The target was Polymerase nucleotidyl transferase domain-containing protein: MAAPVKNLTKDALSKVVTKIVEHFQPEKIILFGSHAWGEPTTYSDVDILVVMDVEGSLIRKEAEISRIARPKLVPMDIIVRTPEQIHYRLKIGDPFIQRIIREGEVLYERRVKEWVAKAEGDY

The starting antibody Fv, numbered sequentially along its heavy (HC) and light (LC) chains, was: VH: EVQLLESGGGLVQPGGSLRLSCAASGFTFSSGAMSWVRQAPGKGLEWVSSIIPAIDIIYYADSVKGRFTISRDNSKNTLYLQMNSLRAEDTAVYYCAREVRDESQGGRRTIVWGQGTTVTVSS VL: QAVLTQPASLSASPGASASLTCTLRSGIRVEYYDIYWYQQKPGSPPQYLLRYLTDSIKQQGSGVPSRFSGSKDASANAGILLISGLQSEDEADYYCMILQTPEYVFGGGTKLTVL

In silico complex, binder last:
């Protein structure tokens, strides 16, 4: 008997968040789209925004994160934006970014305490 | 409209235990973070613990790790805080707080607070 | 070092304006955070006033008068709660907060006295 879709998605989300945090130390991870503000179906993509500093190509960073963290059994769309890009898009009223910030579910956010712990060694 | 009602506070001796409850109405199971915040007499507000239901991950303030356990029962729309090995410094009003979608604001996530329940730890 | 710093007290006259600051510590940029504001009167729970991210993304709490408003001073790395037309019932403790999900990070509070 197959596991319910929501339970499988939750397990996948937890593993994805853990892998992204461990490998990339992002500022924030936000769930958006139908899994955050709608009624997801079995075929609905899990939409994740990763907020982090990126030197170089966003497209390459997205591919790198997807290679390391994307599960095989759950359709998932991972996008990457820098904090400066988020702030700029909010300033100019970008409706896509505004909706993510207003209605998205934050799954992870770097705290000052965690940042210091990573600099001295993870606990 | 989402409403939160805490209960389970009381007078307890040091080393004792209490279980706080926070009953919620007017929201769905898939709400965002569910949290406990406390305020000691004459002091400011202090975050205690949270659970993020989407990924089933639990966080604790250092001051309560190992002594407090946050949990939930979705069938009863209730959040719990099991407090063991209580100390005088745990004396506070305990509030629950929950991130919910506010449909009157176009689905923007907002934070709803309960009315608080008082815990007094004294010999 | 505290993440959010608020002055311990502030006094202002009835009818005047009060500007309450909430300064984020170095390394945390105010531009990136909703700044939540709460009012607390003695013996009562905190009451949500408003939150401010940008002029286009902000929220007034239900029933909160428009004389309460939020803003930011990026050069000071601070959130600001402005209370205009001060009334005696505005005398209270005021807390700022940022949400570093899932942690609620509070300032130490400002006691506003209306003289």
């Amino acid at each position: 008997m197959a596991a319910p879709v929501k339970n499988l998605t939750k397990d996948a989300l937890s593993k994805v968040v853990t892998k992204i945090v461990e490998h990339f130390q992002p500022e924030k991870i936000i769930l958006f789209g139908s899994h955050a503000w709608g009624e997801p179906t079995t075929y609905s993509d899990v939409d994740i925004l990763v907020v982090m500093d990126v030197e170089g190509s966003l497209i390459r960073k997205e591919a790198e994160i997807s290679r390391i963290a994307r599960p095989k059994l759950v359709p998932m769309d991972i996008i990457v934006r820098t904090p400066e890009q988020i702030h700029y898009r909010l300033k100019i009223g970008d409706p896509f970014i505004q909706r993510i910030i207003r209605e998205g579910e934050v799954l992870y956010e770097r705290r000052v305490k965690e940042w210091v712990a990573k600099a001295e060694g993870d606990y | 409209e989402v409403q939160l009602l805490e209960s389970g506070g009381g007078l307890v001796q040091p080393g004792g235990s209490l279980r706080l409850s926070c009953a919620a109405s007017g929201f769905t199971f898939s709400s965002g973070a569910m949290s406990w915040v406390r305020q000691a007499p004459g002091k400011g507000l202090e975050w205690v613990s949270s659970i993020i239901p989407a990924i089933d991950i639990i966080y604790y303030a250092d001051s309560v790790k190992g002594r407090f356990t946050i949990s939930r029962d979705n069938s009863k729309n209730t959040l719990y805080l099991q407090m063991n090995s209580l100390r005088a410094e745990d004396t506070a009003v305990y509030y629950c707080a929950r991130e919910v979608r506010d449909e009157s604001q176009g689905g923007r996530r907002t934070i709803v607070w309960g009315q608080g329940t008082t815990v007094t730890v004294s010999s | 070092q505290a993440v959010l710093t608020q002055p311990a007290s502030l006094s202002a006259s009835p009818g005047a304006s009060a500007s309450l600051t909430c300064t984020l510590r170095s390394g945390i940029r105010v531009e990136y955070y909703d700044i939540y504001w709460y009012q607390q009167k003695p013996g009562s729970p905190p009451q949500y006033l408003l939150r401010y991210l940008t002029d286009s993304i902000k929220q007034q709490g239900s029933g909160v008068p428009s004389r309460f408003s939020g803003s930011k001073d990026a050069s000071a790395n601070a959130g600001i709660l402005l209370i205009s037309g001060l009334q005696s019932e505005d005398e209270a403790d005021y807390y700022c907060m940022i949400l570093q999900t899932p942690e609620y990070v509070f300032g130490g509070g400002t006691k506003l006295t209306v003289l």

Every structure and outcome here reflects a computed view of the interface rather than a laboratory measurement.

The first trial made LC E103D in CDR-L3, where the glutamate formed a salt bridge with target Arg111. Introduced into the starting design, the initial reference, this change was a major setback for predicted binding. The variant could not be placed reliably on the target. Aspartate keeps the charge but is one methylene shorter, so reach probably mattered.

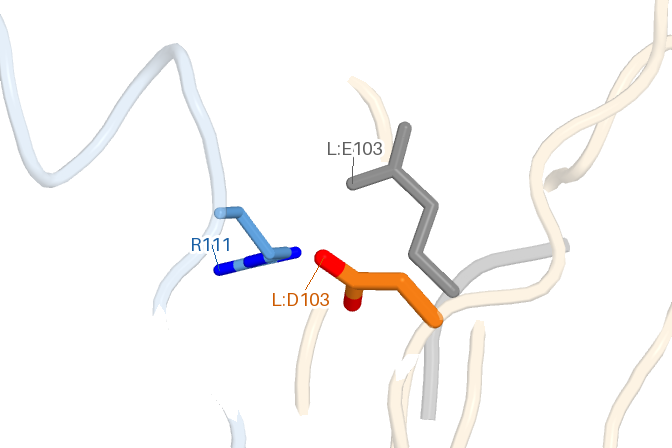
LC E103D is overlaid on the reference pose, with the old side chain gray, the new one orange and target Arg111 blue. Only one of the repeated predictions is pictured each time, with dashes for its possible hydrogen bonds; the text goes by what most predictions agree on, which may be fewer bonds.

Trial 2 combined HC I55V and LC L53V. HC Ile55, in CDR-H2, lay against target Leu13, Ser14 and Leu107, while LC Leu53, in CDR-L2, grazed target Leu90 and Ile101. In the presence of both changes, modeled binding appeared greatly diminished, and no trustworthy complex emerged. Each valine may have left a hydrophobic contact underfilled, but their effects could not be separated.

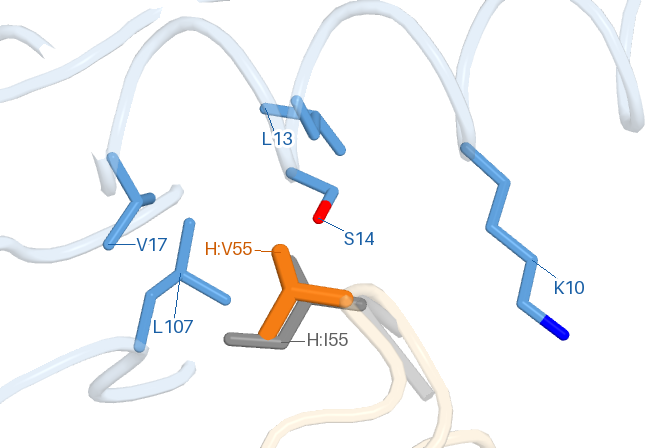
HC I55V is shown with target Lys10, Leu13, Ser14, Val17 and Leu107.

In trial 3 the binder was altered by HC G32Y, at a CDR-H1 glycine that only just reached target Glu105. Its predicted grip was thereby loosened severely, leaving its position uncertain. There may have been no room for an aromatic ring.

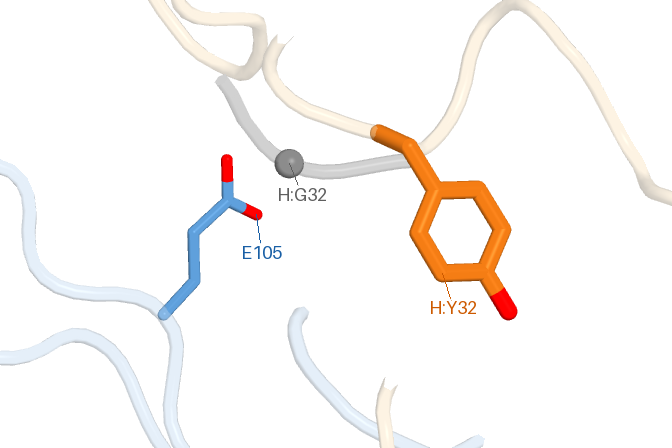
HC G32Y is overlaid on the reference pose beside target Glu105.

Trial 4 modeled LC I57L in CDR-L2, where the isoleucine rested on target Leu90, Gln98 and Arg102. The change appeared to enhance predicted binding, and this variant became the reference. The leucine kept target Leu90 and Arg102 but exchanged Gln98 for Ile101, and elsewhere LC Tyr32 gained packing against target Glu84. Moving the branch one carbon outward probably suited the hydrophobic patch on these target helices.

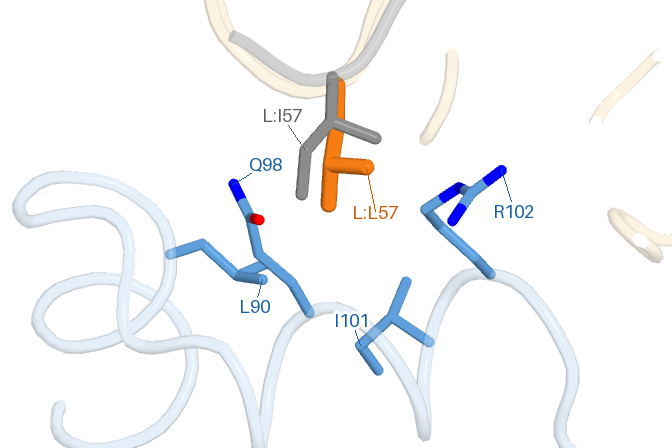
LC I57L is shown with target Leu90, Gln98, Ile101 and Arg102.

Trial 5 made HC I55S, replacing the isoleucine that covered target Leu13, Ser14 and Leu107. The computed outcome for engagement of the target was a heavy loss, with no dependable binding geometry. A small polar serine would be a poor partner for two leucines. The valine variant was also consistent with a need for hydrophobic bulk here, although it carried a second change.

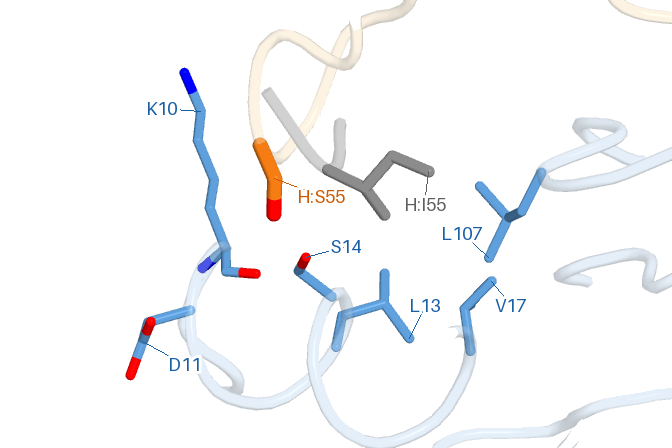
HC I55S is overlaid on the reference pose near target Leu13, Ser14, Val17 and Leu107.

Trial 6 paired LC Q100H with LC E103G. LC Gln100 hydrogen-bonded to the backbone of target Arg110 and Val112 and leaned on Arg111 and Val112, while LC Glu103 made its salt bridge to target Arg111. Introduced together, the changes were a large setback for predicted binding, and the complex was poorly defined. Disrupting the polar contacts of CDR-L3 was a plausible cause, though neither change could be blamed individually.

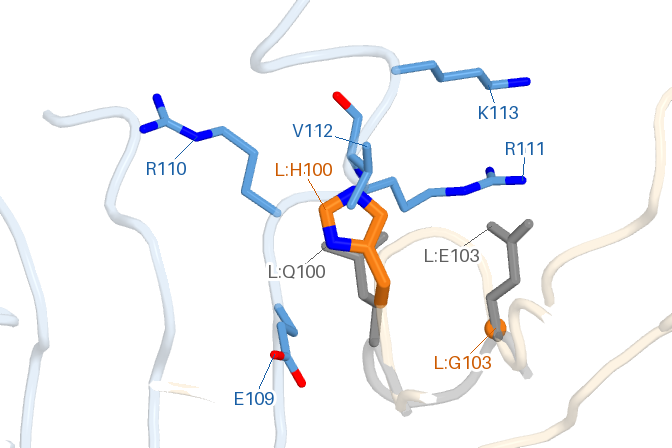
LC Q100H and LC E103G are overlaid on the reference pose along target Glu109 to Lys113.

Trial 7 tested HC R108F in CDR-H3, where the arginine pressed against target Arg102 despite their like charges. With phenylalanine present, modeled binding appeared essentially unaffected, and the reference stood. The ring kept that contact. HC Gly32 gained a backbone hydrogen bond to target Glu105 and HC Ile55 reached target Val17, while LC Tyr32 lost its packing on target Glu84. Removing the like charge was apparently not enough to help.

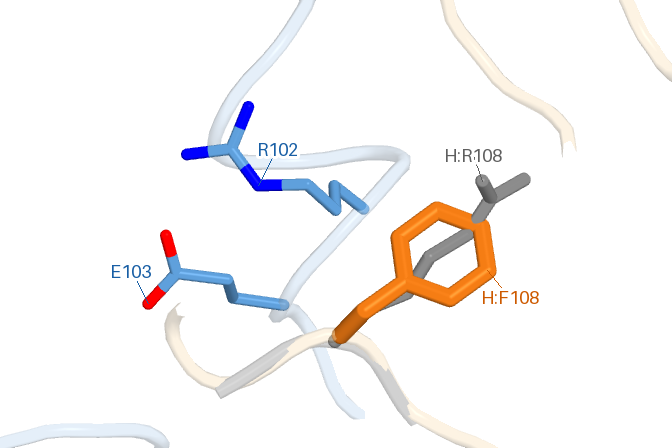
HC R108F is shown with target Arg102 and Glu103.

Trial 8 altered the binder by LC E103V, replacing the acidic partner of target Arg111. Its computed grip was much weakened, and no reliable placement was found. Valine offers neither charge nor length, so together with the aspartate and glycine variants it suggested that this position needed both.

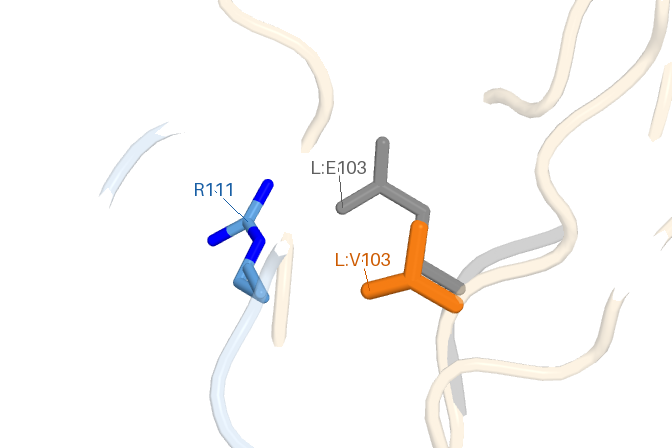
LC E103V is overlaid on the reference pose beside target Arg111.

The change modeled in trial 9 was HC R109W. This CDR-H3 arginine hydrogen-bonded to the backbone of target Ala36, Glu103 and Gly104, lay along Glu103 to Glu105, and formed a salt bridge with Glu105. Its main chain also bonded to that of target Arg102. The change appeared to impair predicted binding drastically, leaving no credible pose. A rigid, neutral indole with one donor presumably could not replace the guanidinium's network.

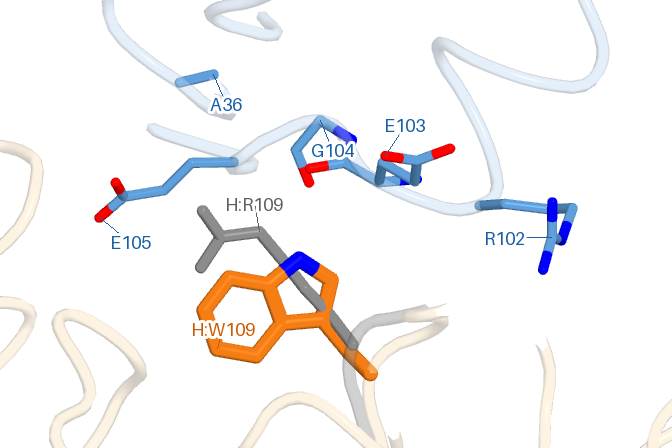
HC R109W is overlaid on the reference pose with target Ala36 and Arg102 to Glu105.

Trial 10 made HC G107F in the same loop, at a glycine that brushed target Arg102 and Glu103. The predicted outcome for engagement was a steep loss, and the binder's orientation was uncertain. Such slight contacts hardly explained this, but the loop may have needed glycine's small size or backbone freedom.

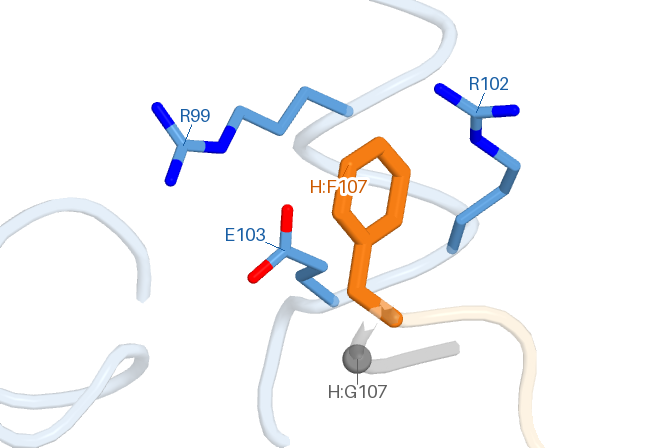
HC G107F is shown with target Arg99, Arg102 and Glu103.

Trial 11 introduced HC G32N at the glycine bordering target Glu105. In this binder, the change was a severe setback for modeled binding and gave no convincing complex. Since asparagine fared as tyrosine had, even a modest side chain may have crowded the site or distorted the loop.

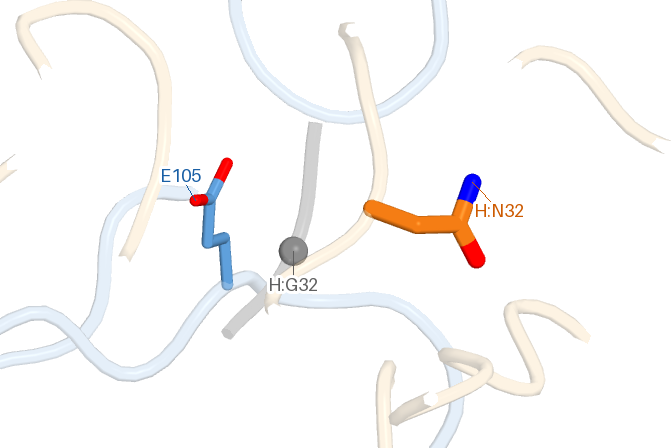
HC G32N is overlaid on the reference pose beside target Glu105.

Trial 12 combined HC R108M, at the arginine lying against target Arg102, with LC T54I, at a CDR-L2 threonine that skimmed target Leu90. In their presence, predicted binding appeared enhanced, and both were carried into the new reference. HC Met108 kept the contact without the like charge, and LC Ile54 settled against target Leu90, although LC Arg25 lost contact with target Val116. Fuller hydrophobic packing and reduced repulsion could each have contributed, but neither change was tested alone.

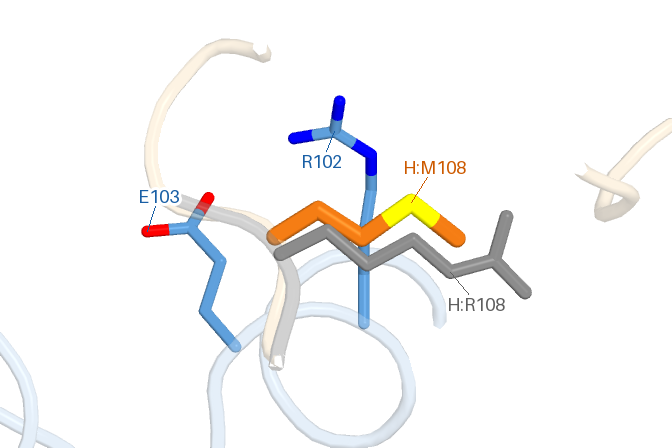
HC R108M is shown with target Arg102 and Glu103.

In trial 13 the binder was altered by HC M108V and LC Y32F. The methionine touched target Arg102, and the CDR-L1 tyrosine sat against target Pro83 and His87. The modeled grip was loosened, so the reference was kept. Both new residues retained those contacts, LC Phe32 added target Glu84, and LC Gln100 gained a hydrogen bond to the backbone of target Arg110. However, hydrogen bonds were lost from the HC Gly106 backbone to target Arg102 and from LC Thr101 to target Glu109. These losses may have outweighed the gains, and either change could have been responsible.

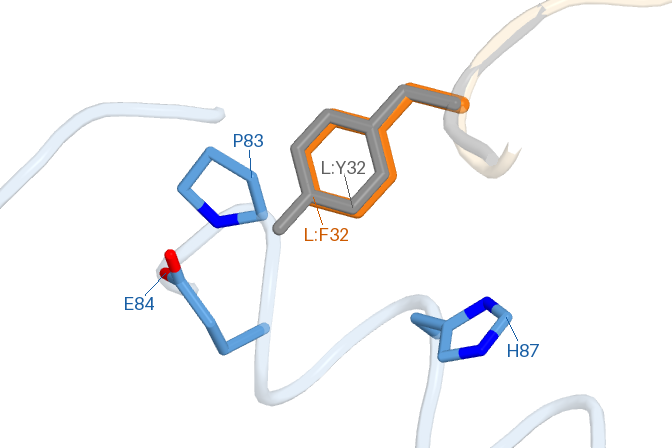
LC Y32F is shown with target Pro83, Glu84 and His87.

Trial 14 modeled HC I57R in CDR-H2, where the isoleucine made only glancing contact with target Ser14. It appeared to strengthen predicted binding and was adopted into the reference. The arginine hydrogen-bonded to target Thr18 and the backbone of Ser14, probably because its length brought donors within reach of that helix.

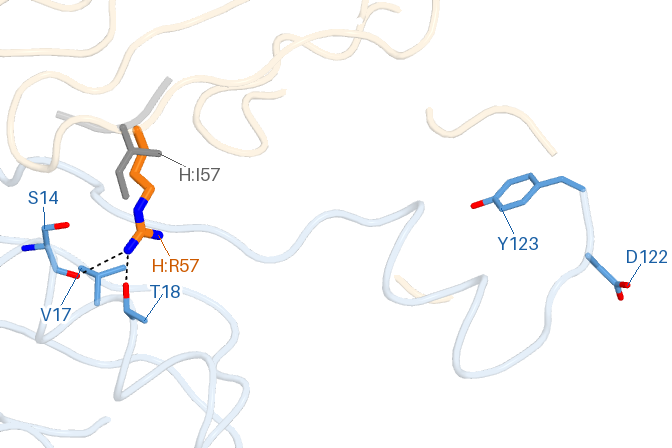
HC I57R is shown with target Ser14, Val17, Thr18, Asp122 and Tyr123.

The best design overall carried HC I57R, HC R108M, LC T54I and LC I57L, and was predicted to bind far better than the starting design, in a confidently modeled complex: VH: EVQLLESGGGLVQPGGSLRLSCAASGFTFSSGAMSWVRQAPGKGLEWVSSIIPAIDRIYYADSVKGRFTISRDNSKNTLYLQMNSLRAEDTAVYYCAREVRDESQGGMRTIVWGQGTTVTVSS VL: QAVLTQPASLSASPGASASLTCTLRSGIRVEYYDIYWYQQKPGSPPQYLLRYLIDSLKQQGSGVPSRFSGSKDASANAGILLISGLQSEDEADYYCMILQTPEYVFGGGTKLTVL

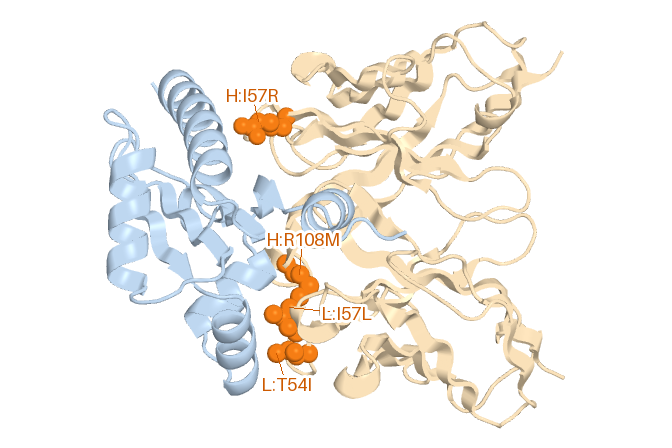
The whole final complex is shown with the target pale blue, the binder pale orange and the changed side chains as orange spheres.

For this target, the predictions favored long, charged side chains at the polar anchors: HC Arg109 for the target backbone at Ala36, Glu103 and Gly104, LC Glu103 for target Arg111, and HC Arg57 for target Ser14 and Thr18. They also favored substantial aliphatic residues on two hydrophobic patches, with HC Ile55 against target Leu13 and Leu107, and LC Leu57 against target Leu90 and Ile101. Support for LC Ile54 and HC Met108, and for keeping LC Tyr32, LC Leu53 and LC Gln100, came only from paired changes. The predictions argued against shortening or neutralizing LC Glu103, making HC Ile55 small and polar, trading HC Arg109 for a bulky aromatic, or adding side chains at HC Gly32 and HC Gly107.